Mutating a nanobody against a GIY-YIG domain-containing protein

The target is a GIY-YIG domain-containing protein from the Patescibacteria group: MFYVYILRTTANTLYSGQTNNLKRRVEEHATLGGRASKYIKRFLGCKLVYYEIWPTRSKAMRREIELKKLSHIEKETLIKQNQIPLTNF

The starting nanobody, numbered sequentially along its chain, is: QVQLVESGGGLVQAGGSLRLSCAASGSISSIYYEGWYRQAPGKQRELVAAIDDDDITNYADSVKGRFTISRDNAKNTVYLQMNSLKPGDTAVYYCNLNQRSGLLFIGYWGQGTQVTVSS

Predicted complex (target, then binder):
Amino acid sequence: MFYVYILRTTANTLYSGQTNNLKRRVEEHATLGGRASKYIKRFLGCKLVYYEIWPTRSKAMRREIELKKLSHIEKETLIKQNQIPLTNF
Amino acid sequence: QVQLVESGGGLVQAGGSLRLSCAASGSISSIYYEGWYRQAPGKQRELVAAIDDDDITNYADSVKGRFTISRDNAKNTVYLQMNSLKPGDTAVYYCNLNQRSGLLFIGYWGQGTQVTVSS
Repeated sequence: MFYVYILRTTANTLYSGQTNNLKRRVEEHATLGGRASKYIKRFLGCKLVYYEIWPTRSKAMRREIELKKLSHIEKETLIKQNQIPLTNF
Repeated sequence: QVQLVESGGGLVQAGGSLRLSCAASGSISSIYYEGWYRQAPGKQRELVAAIDDDDITNYADSVKGRFTISRDNAKNTVYLQMNSLKPGDTAVYYCNLNQRSGLLFIGYWGQGTQVTVSS
């Protein structure tokens, strides 16, 4: 399975990404280690606030492009309207 | 608004079969993704099976070869056929339906149906 996700930073900015292993990727960002994105490393922390599940990598990649076109307010709307269980991420 | 109603749960002996149904009603449009999740007592809700708008399916490793997701678009209903059931499949099963409006998604959840597999 493939995931498209949004992280909220300590500065209340929103970062979107795509992965085939959401738990590992969230842990990489949360530890601020060498595999965390350059963007996320600029902040003191982040948390997972939204994800989507896609059956193929190509669909997940297309959706990630779409998410990056959304404004901050539109991403906040997406997060608020979609209460997906976020535990263990 | 969309309402989802699961049915078909119950008590079954190990090795048995059940078929779950998820009927959707209300303002249904532009479905891009439907799925089945389960949650056992004291555990996290986990994805079991999913089907997209191109009928591409995905399954959790623990259910591959035993469970089948299918869809009847005329009835706005998604099914989960569960075969070779094991005690570890005991959980509340939830259906999930996701609609798209432009770039925004809206997800809906059903109330759940209990599946209990006895040894």

All structures and binding outcomes here are computed predictions, not measurements.

What does Y59->R in the binder's CDR2 do? Predicted binding is essentially unchanged. Tyrosine only grazes the target's M1, and so does arginine, although the binder's I56 loses contact with target P55. The position seems too peripheral for the added charge to matter, and the starting design remains the parent sequence.

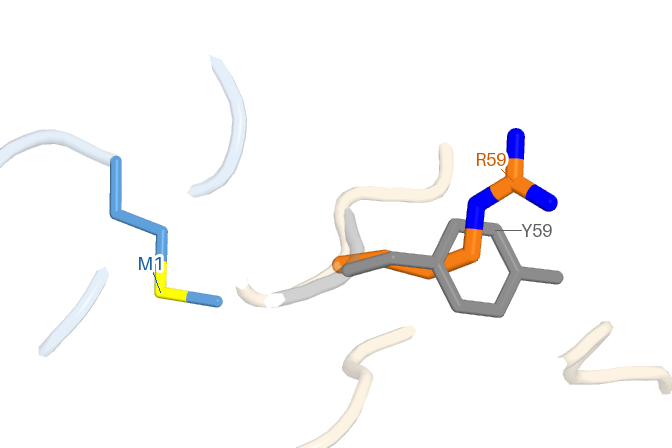
Y59->R beside target M1, with the old side chain in gray, the new one in orange and target residues in blue. Throughout, dashed lines are the polar contacts of just the one model drawn; the text goes by what most predictions agree on, which may be fewer bonds.

How does Y33->F in CDR1 fare? Predicted affinity holds level. Both rings rest against I53 on a target strand, which suggests that the tyrosine hydroxyl contributes little. The mutation is not kept.

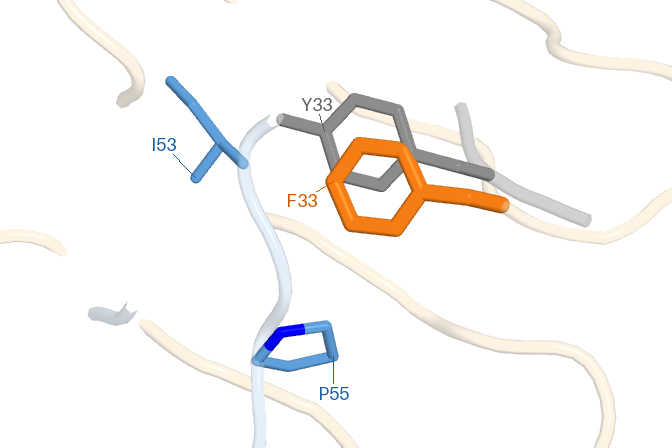
Y33->F with target I53 and P55.

What about its neighbor, Y32->P? This variant is predicted to bind more tightly and becomes the parent sequence. Proline touches the target's W54, as tyrosine did. The binder's Y33 now reaches W54 too, while its I56 leaves target P55. Proline restricts the backbone, so it may hold CDR1 in a shape that suits the tryptophan.

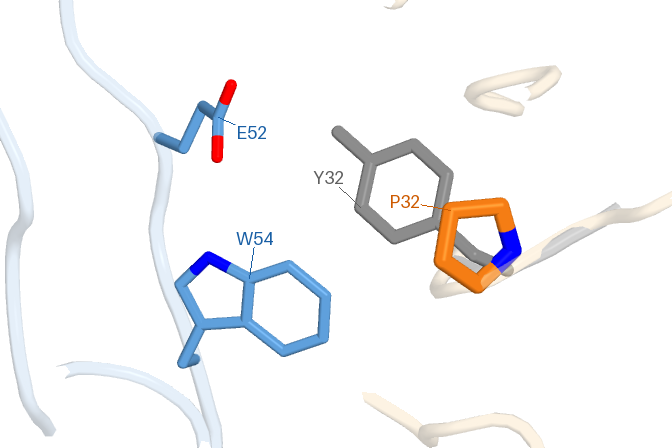
Y32->P with target E52 and W54.

What happens with G107->D in CDR3? It is predicted to destabilize the complex and is dropped. Aspartate keeps glycine's backbone hydrogen bond to target N82 and adds contact with that residue. Elsewhere, the binder's I56 regains target P55, but its Y37 loses target I53 and its N58 loses a hydrogen bond to the P55 backbone. Accommodating the carboxylate may shift the binder at the expense of these distant contacts.

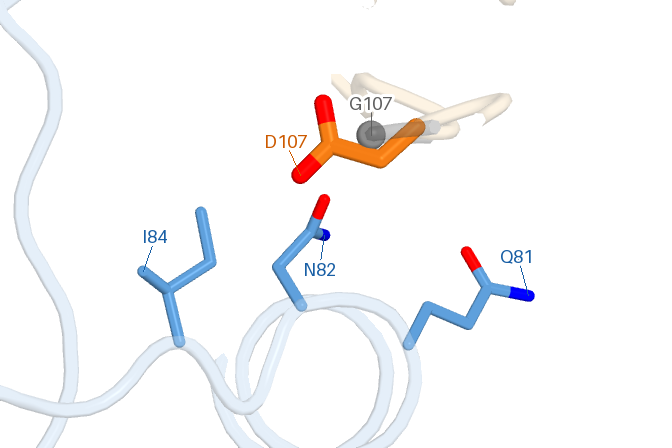
G107->D with target Q81, N82 and I84.

What comes of combining D54->Y and N58->R in CDR2 with F105->Y in CDR3? Predicted binding is far weaker, and the variant, which has no reliably placed structure, is discarded. In the parent sequence, D54 forms a salt bridge with target K59, N58 lies against target M1 and P55, and F105 nestles among target E52, W54 and R63. Removing an acid, adding a base and putting a hydroxyl into a snug site could each hurt, but their effects cannot be separated.

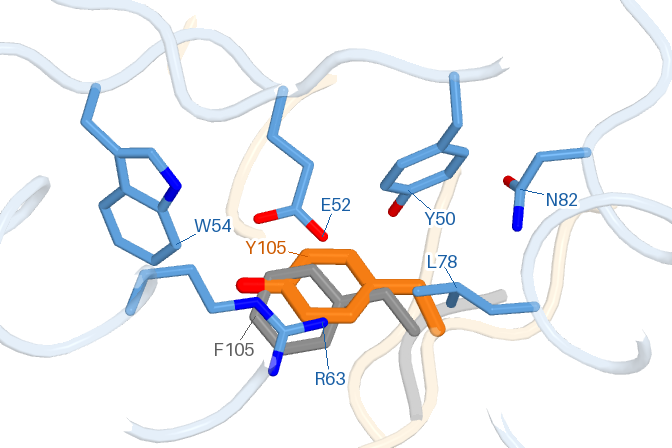
F105->Y with target Y50, E52, W54, R63, L78 and N82.

What does R100->I in CDR3 do? Predicted affinity falls sharply, so the arginine stays. It forms a salt bridge with E66 on a target helix, despite lying near the target's similarly charged R63. Isoleucine cannot pair with a glutamate, which is a plausible cause, though the variant's placement is too uncertain for its contacts to be read.

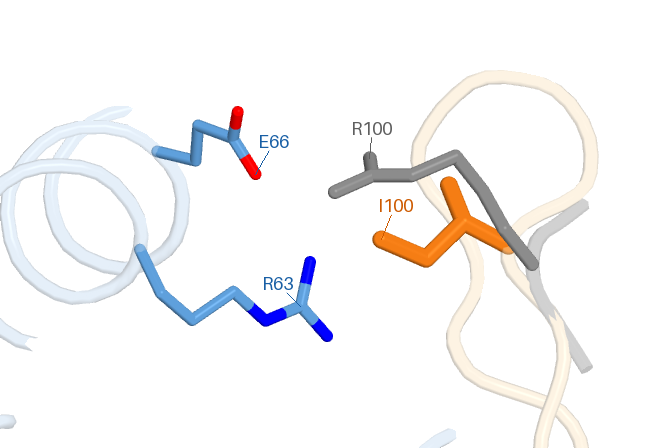
R100->I with target R63 and E66.

How do A50->L and I56->L in CDR2 fare alongside F105->W? The variant is predicted to bind more weakly and is set aside. Where alanine only brushed target P55, leucine reaches target I53 and W54. The binder's L56 still touches target T56, and its W105 keeps the phenylalanine's contacts. However, the binder's Y37 loses target I53 and its L104 loses target L78. The added bulk may push these surfaces apart, though no single mutation can be blamed.

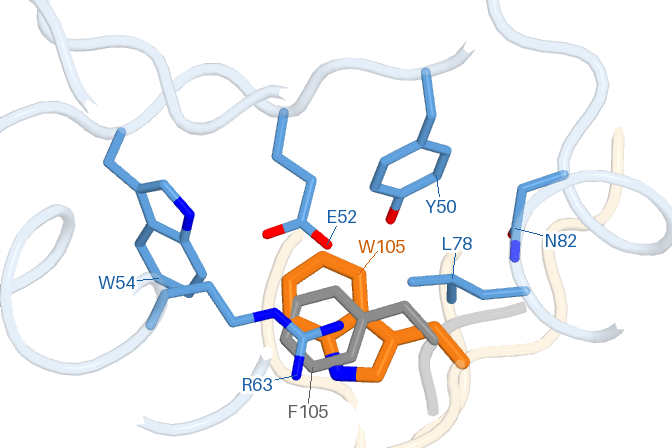
F105->W with target Y50, E52, W54, R63, L78 and N82.

And R100->S? Predicted binding is weaker, though the loss is smaller than with isoleucine, and the mutation is rejected. Serine makes no lasting contact with the target. Both replacements remove the repulsion from target R63 along with the salt bridge to E66, so the bridge appears to be worth more than the repulsion costs.

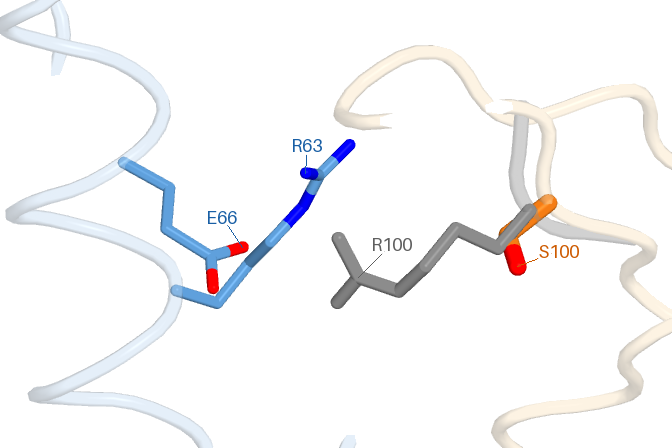
R100->S with target R63 and E66.

What is the effect of N58->D? Predicted affinity stays about the same, as does the parent sequence. Aspartate still lies against target M1 and P55, but its hydrogen bond goes to the backbone of M1 in place of P55. The binder's framework W109 also gains a hydrogen bond to the backbone of target Q83, with no evident net benefit.

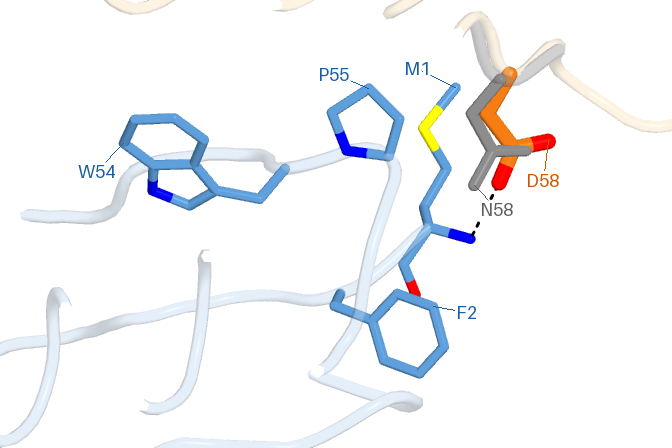
N58->D with target M1, F2, W54 and P55.

What does Y33->L do? It is predicted to stabilize the complex and is carried forward. In the parent sequence, tyrosine touches target E52 and W54, whereas leucine sits against I53 and W54. The binder's A50 gains contact with target M1, while its P32 leaves W54. Since phenylalanine made no difference earlier, leucine's smaller, branched shape probably matters more than losing the hydroxyl.

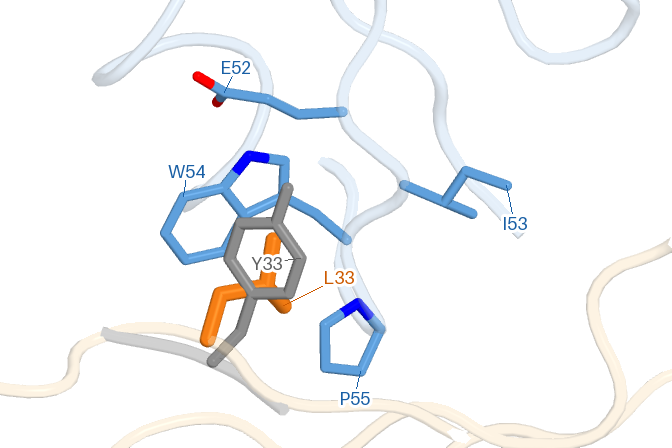
Y33->L with target E52, I53, W54 and P55.

How does N98->Q in CDR3 compare? Predicted binding is much the same, and the mutation is not adopted. Asparagine skims target N82, and the longer glutamine skims both N82 and Y50 without engaging either firmly. The hydrogen bond from binder W109 to the target's Q83 backbone appears again, still without a predicted gain.

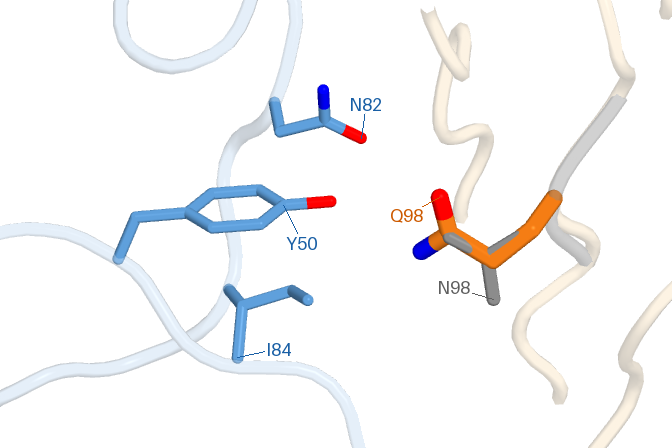
N98->Q with target Y50, N82 and I84.

What about N58->V? Predicted affinity neither rises nor falls appreciably, so asparagine stays in the parent sequence. Valine keeps the contacts with target M1 and P55 but cannot make the side-chain hydrogen bond. The binder's D52 and I56 gain contact with target K59 and P55 respectively, while its L33 and A50 lose target I53 and M1. These exchanges seem to cancel.

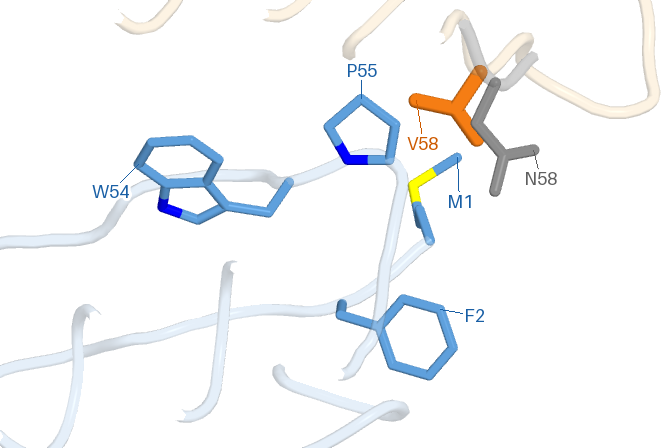
N58->V with target M1, F2, W54 and P55.

What happens when I56->N, L103->M and G107->H come together? The variant is predicted to bind about as well as the parent sequence and does not replace it. Asparagine adds target P55 to isoleucine's contact with T56. In CDR3, methionine keeps leucine's contacts with target R63, E66 and L70 and extends to K69. Histidine trades glycine's backbone hydrogen bond with target N82 for one with target Y50. A side chain can therefore fit at binder position 107, although gains and losses may mask each other here.

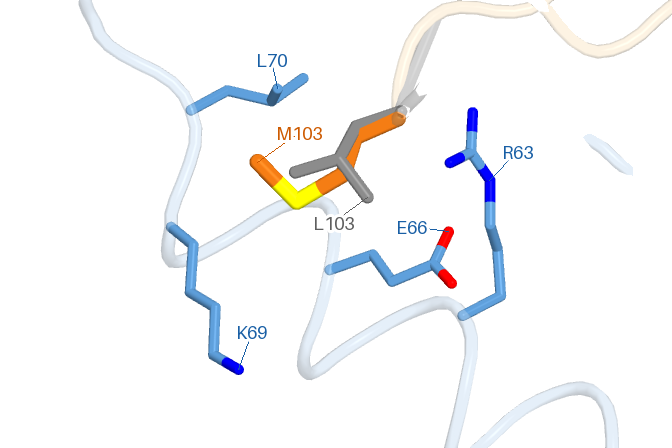
L103->M with target R63, E66, K69 and L70.

What do I51->R, D52->E and Y59->R do to CDR2? They are predicted to destabilize the complex severely, leaving no dependable binding arrangement, and are discarded. In the parent sequence, I51 and Y59 hardly reach the target, while D52 touches target P55 and pairs with K59. Y59->R was neutral alone in the starting design, so suspicion falls on the others. Arginine at 51 might disturb the binder's fold, or the longer acid might fit poorly beside the lysine.

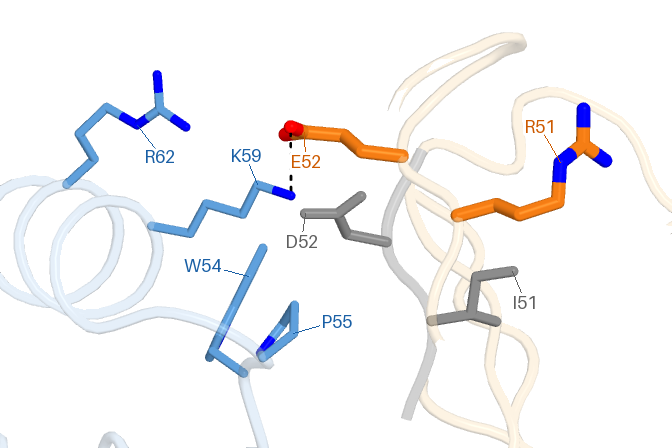
D52->E and I51->R with target W54, P55, K59 and R62.

How does L103->I fare? Predicted affinity falls, and leucine is retained. Isoleucine preserves the backbone hydrogen bond to target R63 and the contact with L70, but loses E66. Branching next to the backbone probably keeps it from lying along the helix as leucine and methionine do.

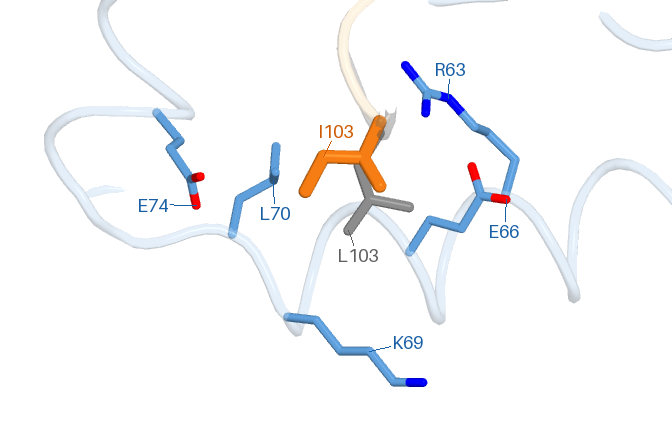
L103->I with target R63, E66, K69, L70 and E74.

What about D54->E? Predicted binding is effectively unchanged, and the parent sequence stands. Glutamate forms the same salt bridge with target K59 as aspartate. The flexible lysine can apparently meet an acid of either length here.

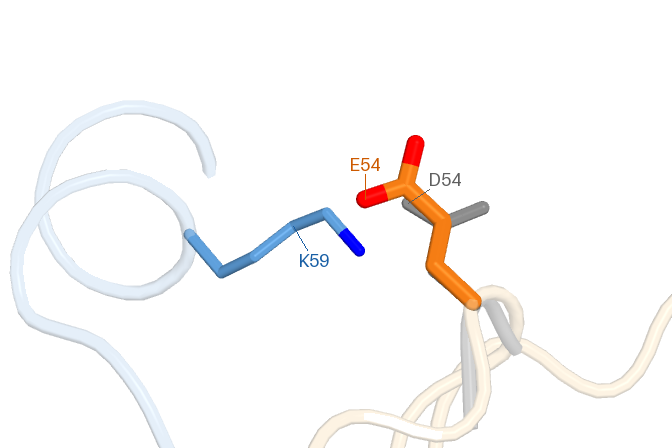
D54->E with target K59.

What follows from L33->F with D53->L and Y59->E in CDR2? The variant is predicted to bind far more weakly and is dropped. Phenylalanine keeps leucine's contacts with target I53 and W54, and binder position 59 still only grazes target M1. Leucine at 53 gives up aspartate's salt bridge to target K59 and finds no stable partner. That loss is a likely contributor, but it is not isolated, and restoring a ring at 33 may also cost something.

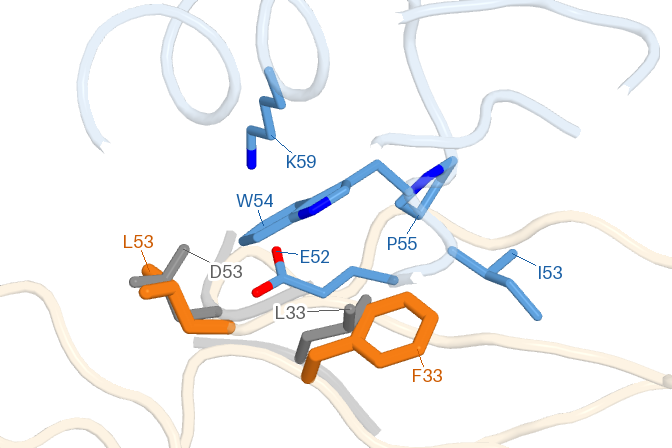
L33->F and D53->L with target E52, I53, W54, P55 and K59.

What comes of A50->V and N58->V together with I106->T in CDR3? Predicted binding is stronger, and all three mutations are kept. The binder's V50 exchanges alanine's contact with target M1 for I53 and P55, while its L33 and Y37 lose I53. Its V58 stays against M1 and P55 without asparagine's hydrogen bond. Isoleucine at 106 only brushed target Q81 and N82, whereas threonine hydrogen-bonds to Q81, and the binder's G107 gains a backbone-to-backbone bond with that residue. N58->V was neutral alone, which points to the other two mutations or to the combination.

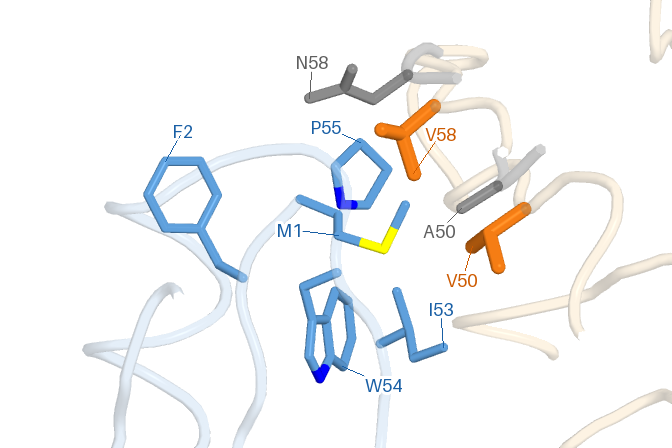
N58->V and A50->V with target M1, F2, I53, W54 and P55.

Which design is best overall? It carries Y32->P, Y33->L, A50->V, N58->V and I106->T, has a confidently modelled interface, and is predicted to bind far more tightly than the starting nanobody.

Its sequence is: QVQLVESGGGLVQAGGSLRLSCAASGSISSIPLEGWYRQAPGKQRELVAVIDDDDITVYADSVKGRFTISRDNAKNTVYLQMNSLKPGDTAVYYCNLNQRSGLLFTGYWGQGTQVTVSS

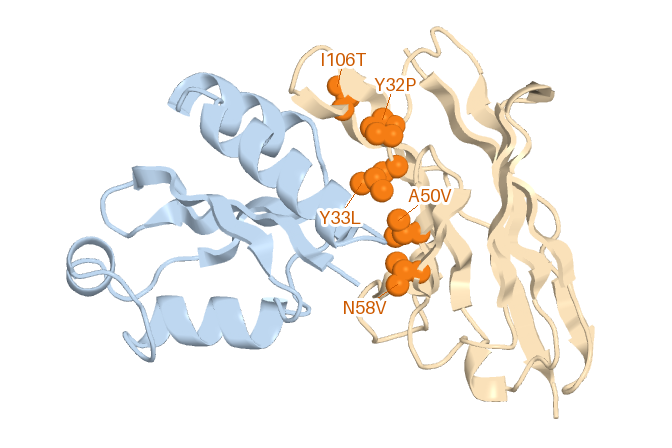
The whole final complex, with the target in pale blue, the binder in pale orange and the side chains that differ from the start as orange spheres.

What does this target want from a binder? The predictions favor compact nonpolar side chains over the target's M1, I53, W54 and P55. The binder supplies L33, L47, V50 and V58 there, with P32 perhaps shaping CDR1. They also favor matched charges along the neighboring helix: acids at binder positions 52, 53 and 54 around target K59, and arginine at 100 facing E66.

In CDR3, the favored design lays L103 against target E66, K69 and L70, L104 against L70, E74 and T77, and F105 among E52, W54 and R63. The binder's T106 and the backbone of its F105 and G107 hydrogen-bond to target Q81 and N82, while framework Y37, R45 and W109 meet target P85.

The predictions argue against replacing the binder's R100 with a neutral residue, or placing isoleucine at 103 or aspartate at 107. Removing a CDR2 acid and enlarging F105 also look risky, though both were tested only in combination. Binder positions 58, 59 and 98 tolerate the single mutations tried, but none of those alone raises predicted affinity.